Scientist: The target is a bacterial protein with a glyoxalase/fosfomycin resistance/dioxygenase domain. The site spans several strands and their neighboring loops.

The target sequence is MKNYISIFEIPAADISRAIEFYQAILNISIEKINMPDMEMGLFPYEEQVVTGVIVKVESFQPSAEGVTIYLNGGDNLQVILDKVVKHGGKTIVSKTAHADESGYFAIFHDSEGNRIGLHSPN

The starting helical minibinder is MDLYEDLKSNPSTSYTMIAIALELQKKYEENPGSVSDEEMERFLSRATDEELEILLKYFPADTRYLIERVREKRRAQ

A model of the two together, with the target as the first chain:
Amino acid sequence: MKNYISIFEIPAADISRAIEFYQAILNISIEKINMPDMEMGLFPYEEQVVTGVIVKVESFQPSAEGVTIYLNGGDNLQVILDKVVKHGGKTIVSKTAHADESGYFAIFHDSEGNRIGLHSPN
Amino acid sequence: MDLYEDLKSNPSTSYTMIAIALELQKKYEENPGSVSDEEMERFLSRATDEELEILLKYFPADTRYLIERVREKRRAQ
């Protein structure tokens, strides 16, 4: 089976705030990389087929519009969704079962205002 | 000119590629044992030919054989 996403990139208005948000909700360590004109937070990439960065750069701004990526929600996405609200995000679509019972999804705005999805089997 | 500036000026290079390249360079320079050949080659295999030329300029000399291995595999396909 092919992975249809190779890399994801998430814009930030405040790189430290965004890093803290994603570290907290996903329980991961994000490496901060500071360059003169761009700040980045590198998601874990070792042994990952798909990974990405959080980026603060003038040409790439957060938005609640456009393409939505759905992050891996673990076993039960509600665990992550509860943390979203605690850490400065906002629930947009609460945990919802797919009609065919194949799993669940939700949508939130992250700390920067990006529209982000979650998907889990339970 | 350094790795960051050269990669950034290449219009086909993603932010993620820049970030991984910088992190791997740092880790390898601090402790070569912290980056396996397999992990390095996996990263290099995702790089374009233009990016591999850039990496040859700045990555440690003892990683050159991994870069050349990736280039040879591409020519054989």

Colleague: All the structures and binding effects we discuss come from computation, not measurement.

Scientist: What does the binder mutant Y15W/T16L/I18V do?

Colleague: On helix 2, Y15 lies against target E9, M38, V55, V57 and F60. T16 hydrogen-bonds to target E9 and packs against I7, G52 and V53, while I18 grazes target M38 and M40. Predicted affinity is far lower, and no reliable pose emerges. Added bulk may crowd the site, but no single mutation can be blamed.

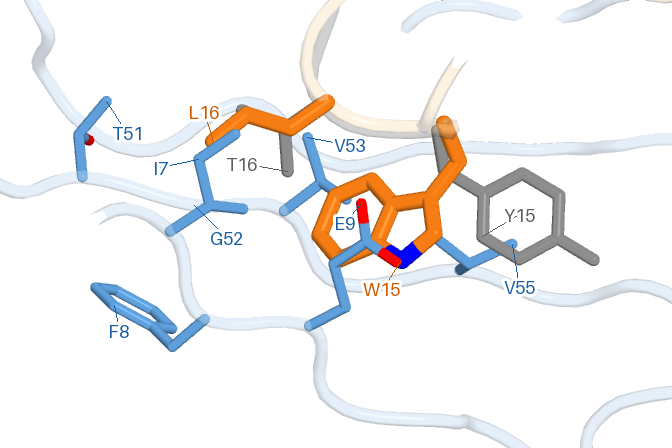
Y15W and T16L overlaid on the earlier pose near target I7, E9 and V55, with old side chains gray, new ones orange and target residues blue. Each close-up shows one of several predicted models, with close polar atoms joined by dashes; the text goes by what most predictions agree on, which may be fewer bonds.

Scientist: And A19V/I20K/E39R?

Colleague: A19 rests on target M40 and L42, I20 on target L42 and Y45, and helix 3's E39 beside target E46. The mutant scores far below the start, without a dependable pose. Putting lysine's charge on a hydrophobic patch is one possible cause.

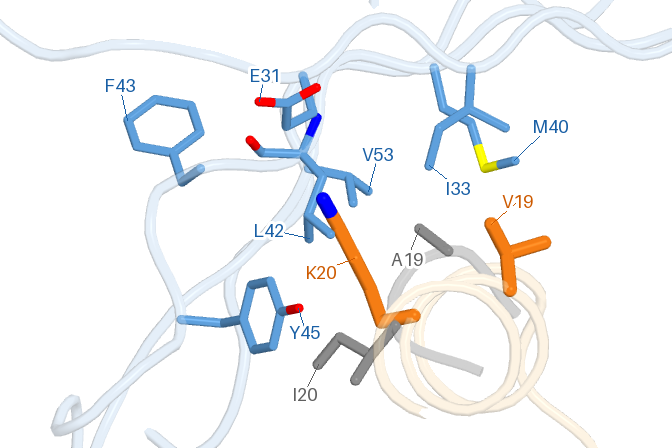
A19V and I20K overlaid on the earlier pose near target M40, L42 and Y45.

Scientist: What about I18V/E23N/K27Y?

Colleague: Besides I18's light contact, this alters E23, which touches target E31, L42 and Y45, and K27, which forms a salt bridge with target E46. Predicted affinity decreases sharply. The placement is uncertain, though tyrosine cannot keep that salt bridge.

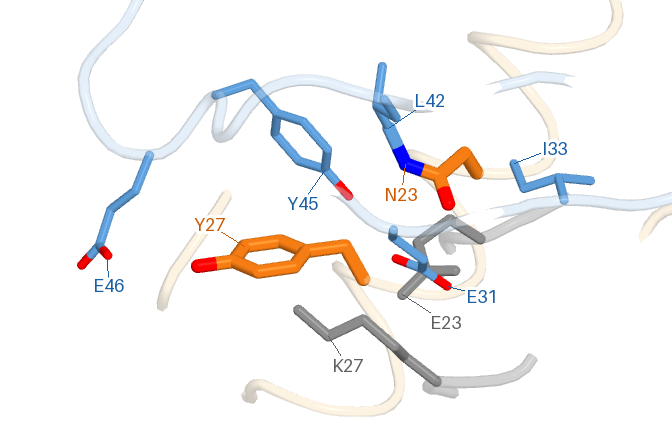
E23N and K27Y with target E31, L42, Y45 and E46.

Scientist: How does Y4R/T16V/E39N fare?

Colleague: Helix 1's Y4 packs against target M35 and M38 and hydrogen-bonds to D37, while T16 and E39 meet target E9 and E46, respectively. The mutant is far inferior by the score, and the binder shifts. R4 pairs with target D37 and N39 bonds to target E46, but R4 leaves the methionines and V16 loses the bonds to target E9. Those losses probably outweigh the gains.

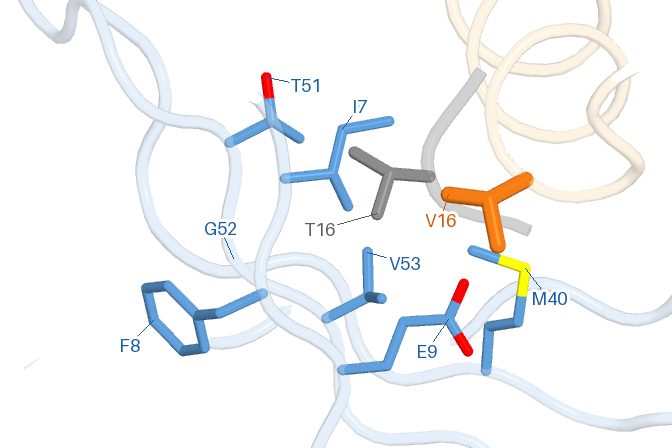
T16V with target I7, E9 and V53.

Scientist: And T16I alone, at that contact with target E9?

Colleague: It is expected to hurt greatly, and gives no trustworthy pose. Isoleucine is branched like threonine but larger and without a hydroxyl, suggesting that this spot needs a small hydrogen-bonding side chain.

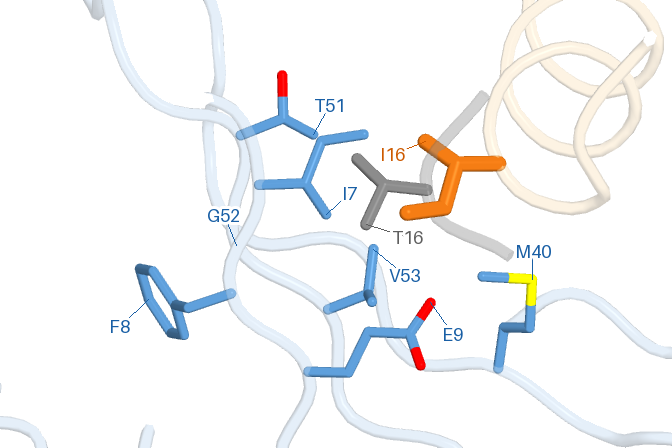
T16I with target I7, F8, E9 and V53.

Scientist: What happens with K8R/I20L/E39V?

Colleague: K8 pairs with target D37, I20 sits on target L42 and Y45, and E39 faces the like charge of target E46. Predicted affinity increases, making this the best design so far, with all three mutations carried forward. R8 and L20 keep the salt bridge and packing, V39 lies against target Y45 and E46, and binder R42 gains a bond to target Y45's backbone. Relieving repulsion may help, but the contributions are not separated.

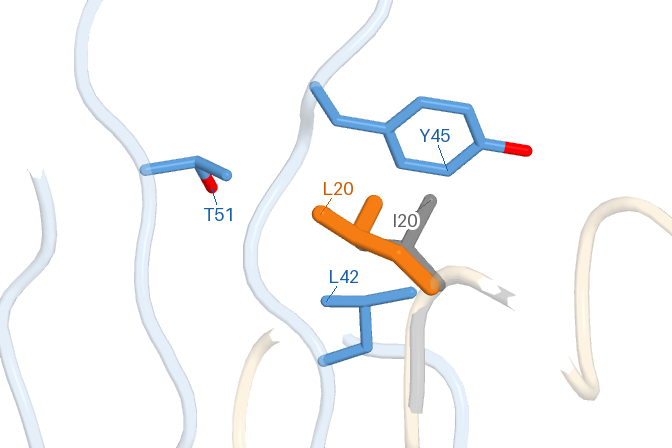
I20L with target L42, Y45 and T51.

Scientist: What does Y15P/E23S/E38R do to that design?

Colleague: Y15 covers its hydrophobic patch and now also bonds to target S59, E23 adjoins target E31, and binder E38 has no stable partner. The mutant scores below the best design so far. R38 pairs with target E47 and S23 bonds to target E31 and Y45, but P15 touches only target M38 and M40. Losing the ring and the backbone bond to target E9, which proline cannot donate, plausibly contributes.

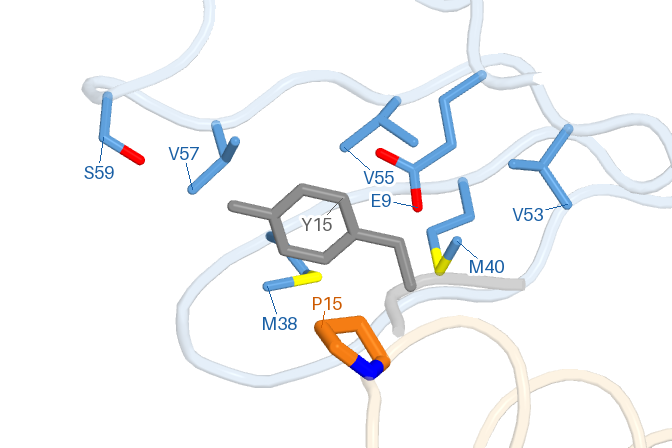
Y15P with target E9, M38, M40 and V55.

Scientist: How about V39T, where valine touches target Y45 and E46?

Colleague: Predicted affinity is about the same, so valine stays. T39 retains contact with target Y45, while binder R42 loses its bond to that residue's backbone. A small polar group seems tolerable here.

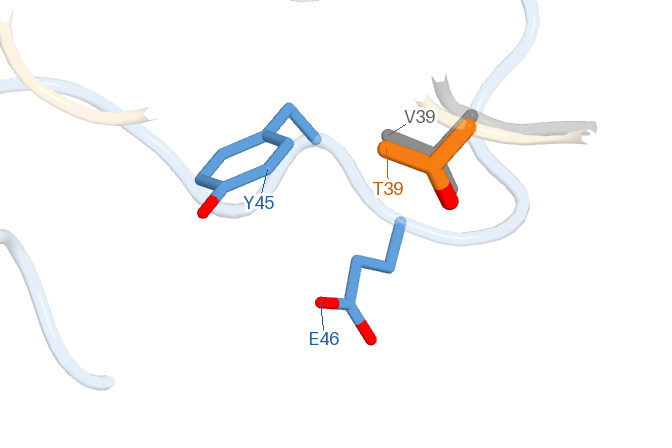
V39T with target Y45 and E46.

Scientist: And R8H, at the salt bridge to target D37?

Colleague: Predicted affinity is much lower, with no credible pose. Histidine is shorter and mostly neutral, so it probably cannot sustain the pairing that lysine and arginine both make.

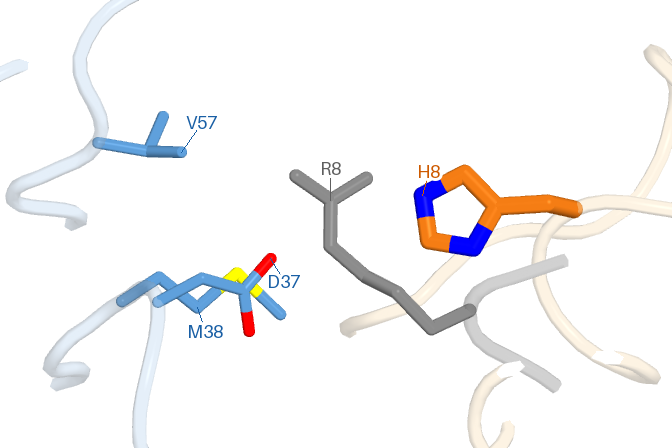
R8H overlaid on the earlier pose near target D37, M38 and V57.

Scientist: What about V39L, again beside target Y45 and E46?

Colleague: It scores roughly level with the best design so far and is not adopted. Leucine touches the same two residues, so its extra size apparently adds little.

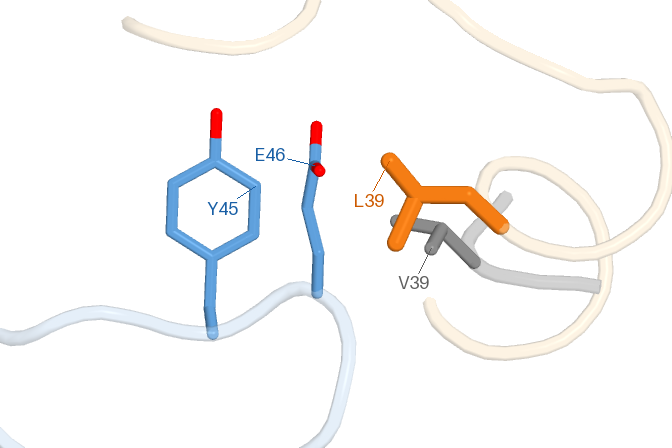
V39L with target Y45 and E46.

Scientist: And R46K, on binder helix 3?

Colleague: In the current design, R46 packs against target I7 and bonds to the backbone of V49. The mutant is superior by the score and becomes the best design so far, adding K46. Lysine bonds to the backbones of both target S6 and V49, and binder T16 gains a bond to target F8's backbone. The compact amine may fit between these loops more easily.

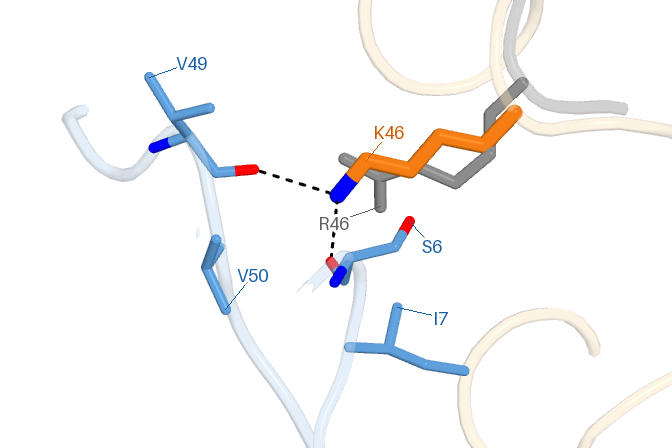
R46K with target S6, I7 and V49.

Scientist: How does T16A/E23S/K26E compare?

Colleague: T16 bonds to target F8 and E9, E23 lies on target E31, L42 and Y45, and K26 has no lasting contact. Predicted affinity decreases. A16 keeps the backbone bond to target E9 but loses the hydroxyl's bonds, S23 trades packing for hydrogen bonds, and E26 brings negative charge near target E31. Any of these could contribute.

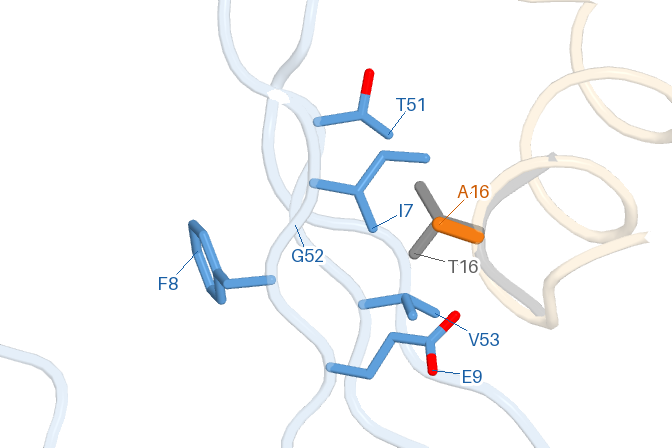
T16A with target I7, F8, E9 and V53.

Scientist: Then E23S by itself, where glutamate sits close to target E31's like charge?

Colleague: It is expected to hurt. Serine bonds to target E31 and Y45 but no longer reaches L42, and binder Y15 loses hold of target E9. Glutamate's longer chain may provide packing that outweighs the repulsion.

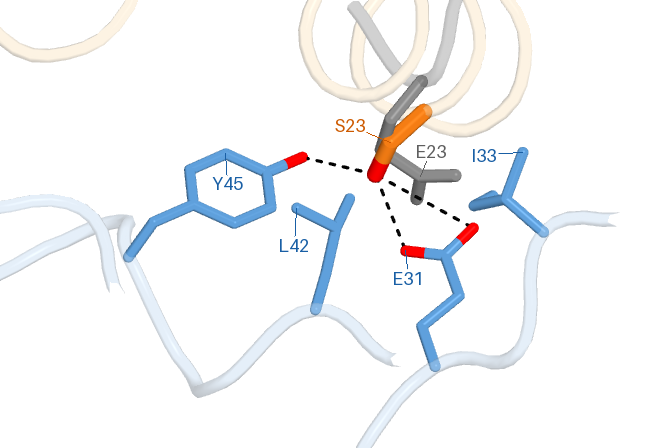
E23S with target E31, L42 and Y45.

Scientist: What of T16L/E23M/K46Y?

Colleague: T16 and K46 supply hydrogen bonds around target S6, F8, E9 and V49, and E23 leans on target E31, L42 and Y45. Predicted affinity is lower. M23 packs against target I33 and L42, but L16 makes no hydrogen bonds, Y46 finds no steady partner, and binder K27 loses its salt bridge. Hydrophobic contact seemingly fails to replace the polar links.

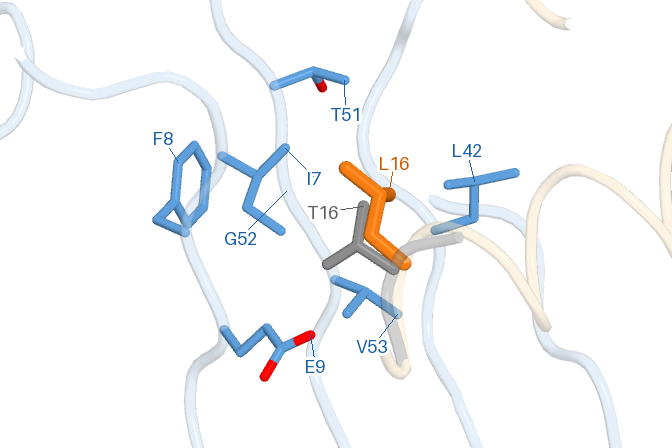
T16L with target I7, F8, E9 and V53.

Scientist: And Y15R/I18M/L20F?

Colleague: Y15 spans the patch from target E9 to F60, I18 touches target M38, and L20 contacts target L42, Y45 and T51. This scores far below the best design so far. R15 forms a salt bridge with target E9 but loses V57 and F60, M18 only brushes target M35, and F20 loses target T51. Binder T16 also loses bonds, so the new charge pair probably cannot offset the poorer fit.

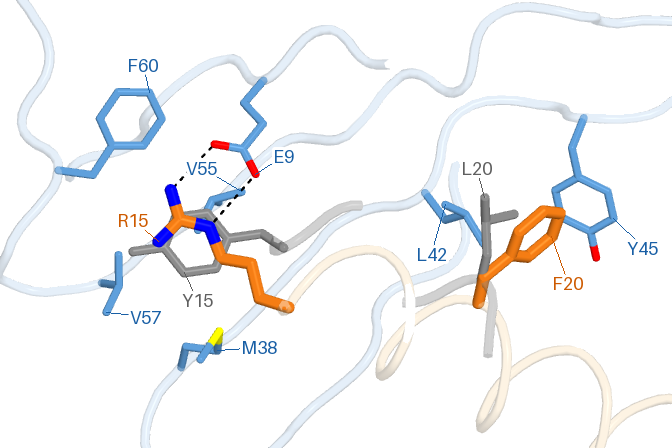
Y15R and L20F with target E9, L42, Y45, V57 and F60.

Scientist: What does Y4G do, where tyrosine meets target M35, D37 and M38?

Colleague: Predicted affinity decreases steeply. Glycine scarcely reaches target P36, the binder moves, and its Y15 loses target E9 and V55. The tyrosine appears to hold the wider interface in position.

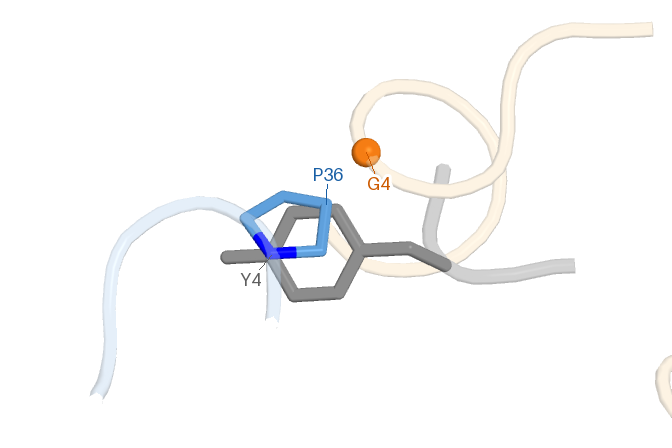
Y4G near target P36, with the old binder overlaid on the new pose.

Scientist: How about Y4H/L22F/K26R?

Colleague: Y4 and L22 share target M35, while K26 has no regular partner. The mutant is greatly inferior by the score. Disturbed packing around that methionine is possible, but with no reliable pose, contacts cannot explain the result.

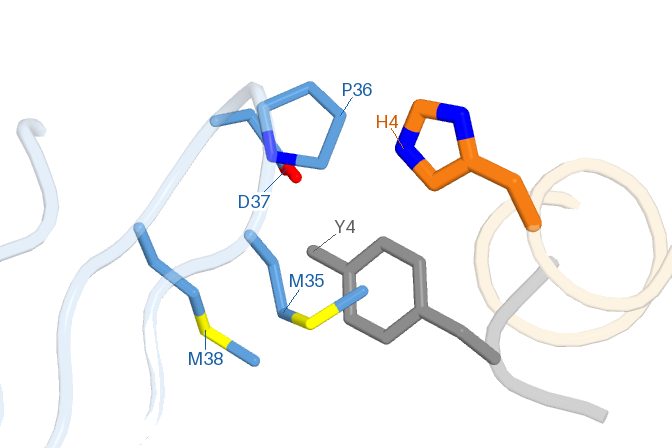
Y4H overlaid on the earlier pose near target M35, D37 and M38.

Scientist: And I18A/E23K/R42Q?

Colleague: I18 touches target M38, E23 neighbors target E31, and R42 bonds to the backbones of target Y45, E46 and Q48. Predicted affinity is far lower. K23 gains a salt bridge with target E31, but A18 loses contact and Q42 loses those backbone bonds. Together, the losses likely exceed any benefit from reversing the charge.

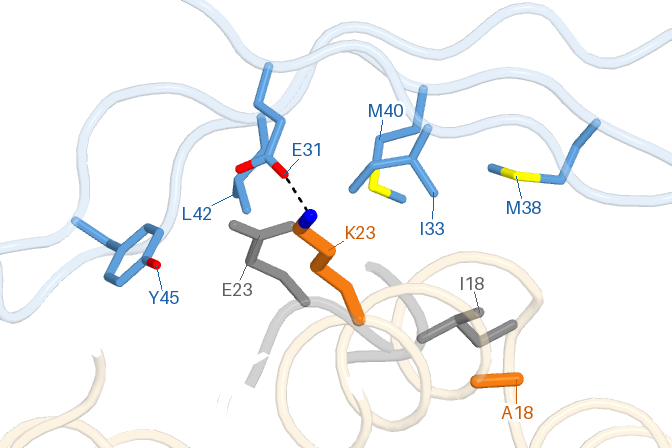
E23K and I18A with target E31, I33 and M38.

Scientist: Which design is best overall?

Colleague: K8R/I20L/E39V/R46K, which scores above the start and has a confidently predicted interface.

Its sequence is MDLYEDLRSNPSTSYTMIALALELQKKYEENPGSVSDEVMERFLSKATDEELEILLKYFPADTRYLIERVREKRRAQ

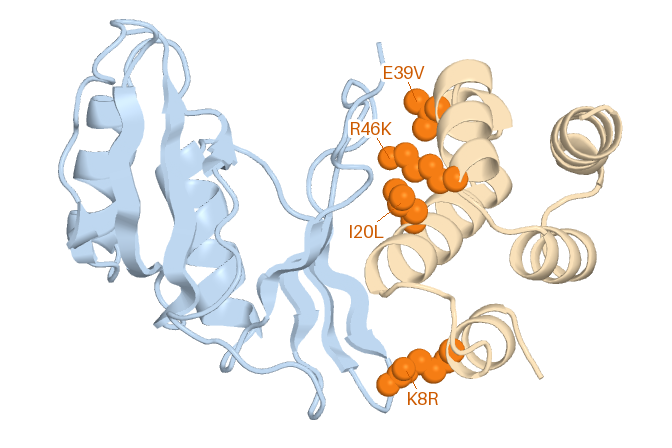
The final complex, with the target pale blue, the binder pale orange and side chains that differ from the start as orange spheres.

Scientist: So what does this target want from a binder?

Colleague: On helix 1, the predictions favor Y4 against target M35 and M38, and a long positive side chain at 8 for target D37. On helix 2, they favor small, hydroxyl-bearing T16 beside target F8 and E9, and E23 over serine despite the nearby acid. Y15's ring, hydrophobic I18, A19, L20 and L22, and K27's salt bridge also carry the modelled interface, though none is tested alone.

On helix 3, they favor lysine at 46 and retain R42, both bonding to the target's loop backbones, while position 39 accepts valine, threonine or leucine. They argue against stripping the ring from 4, shortening and neutralizing 8, making 16 hydrophobic, or giving up established packing and hydrogen bonds for a new salt bridge.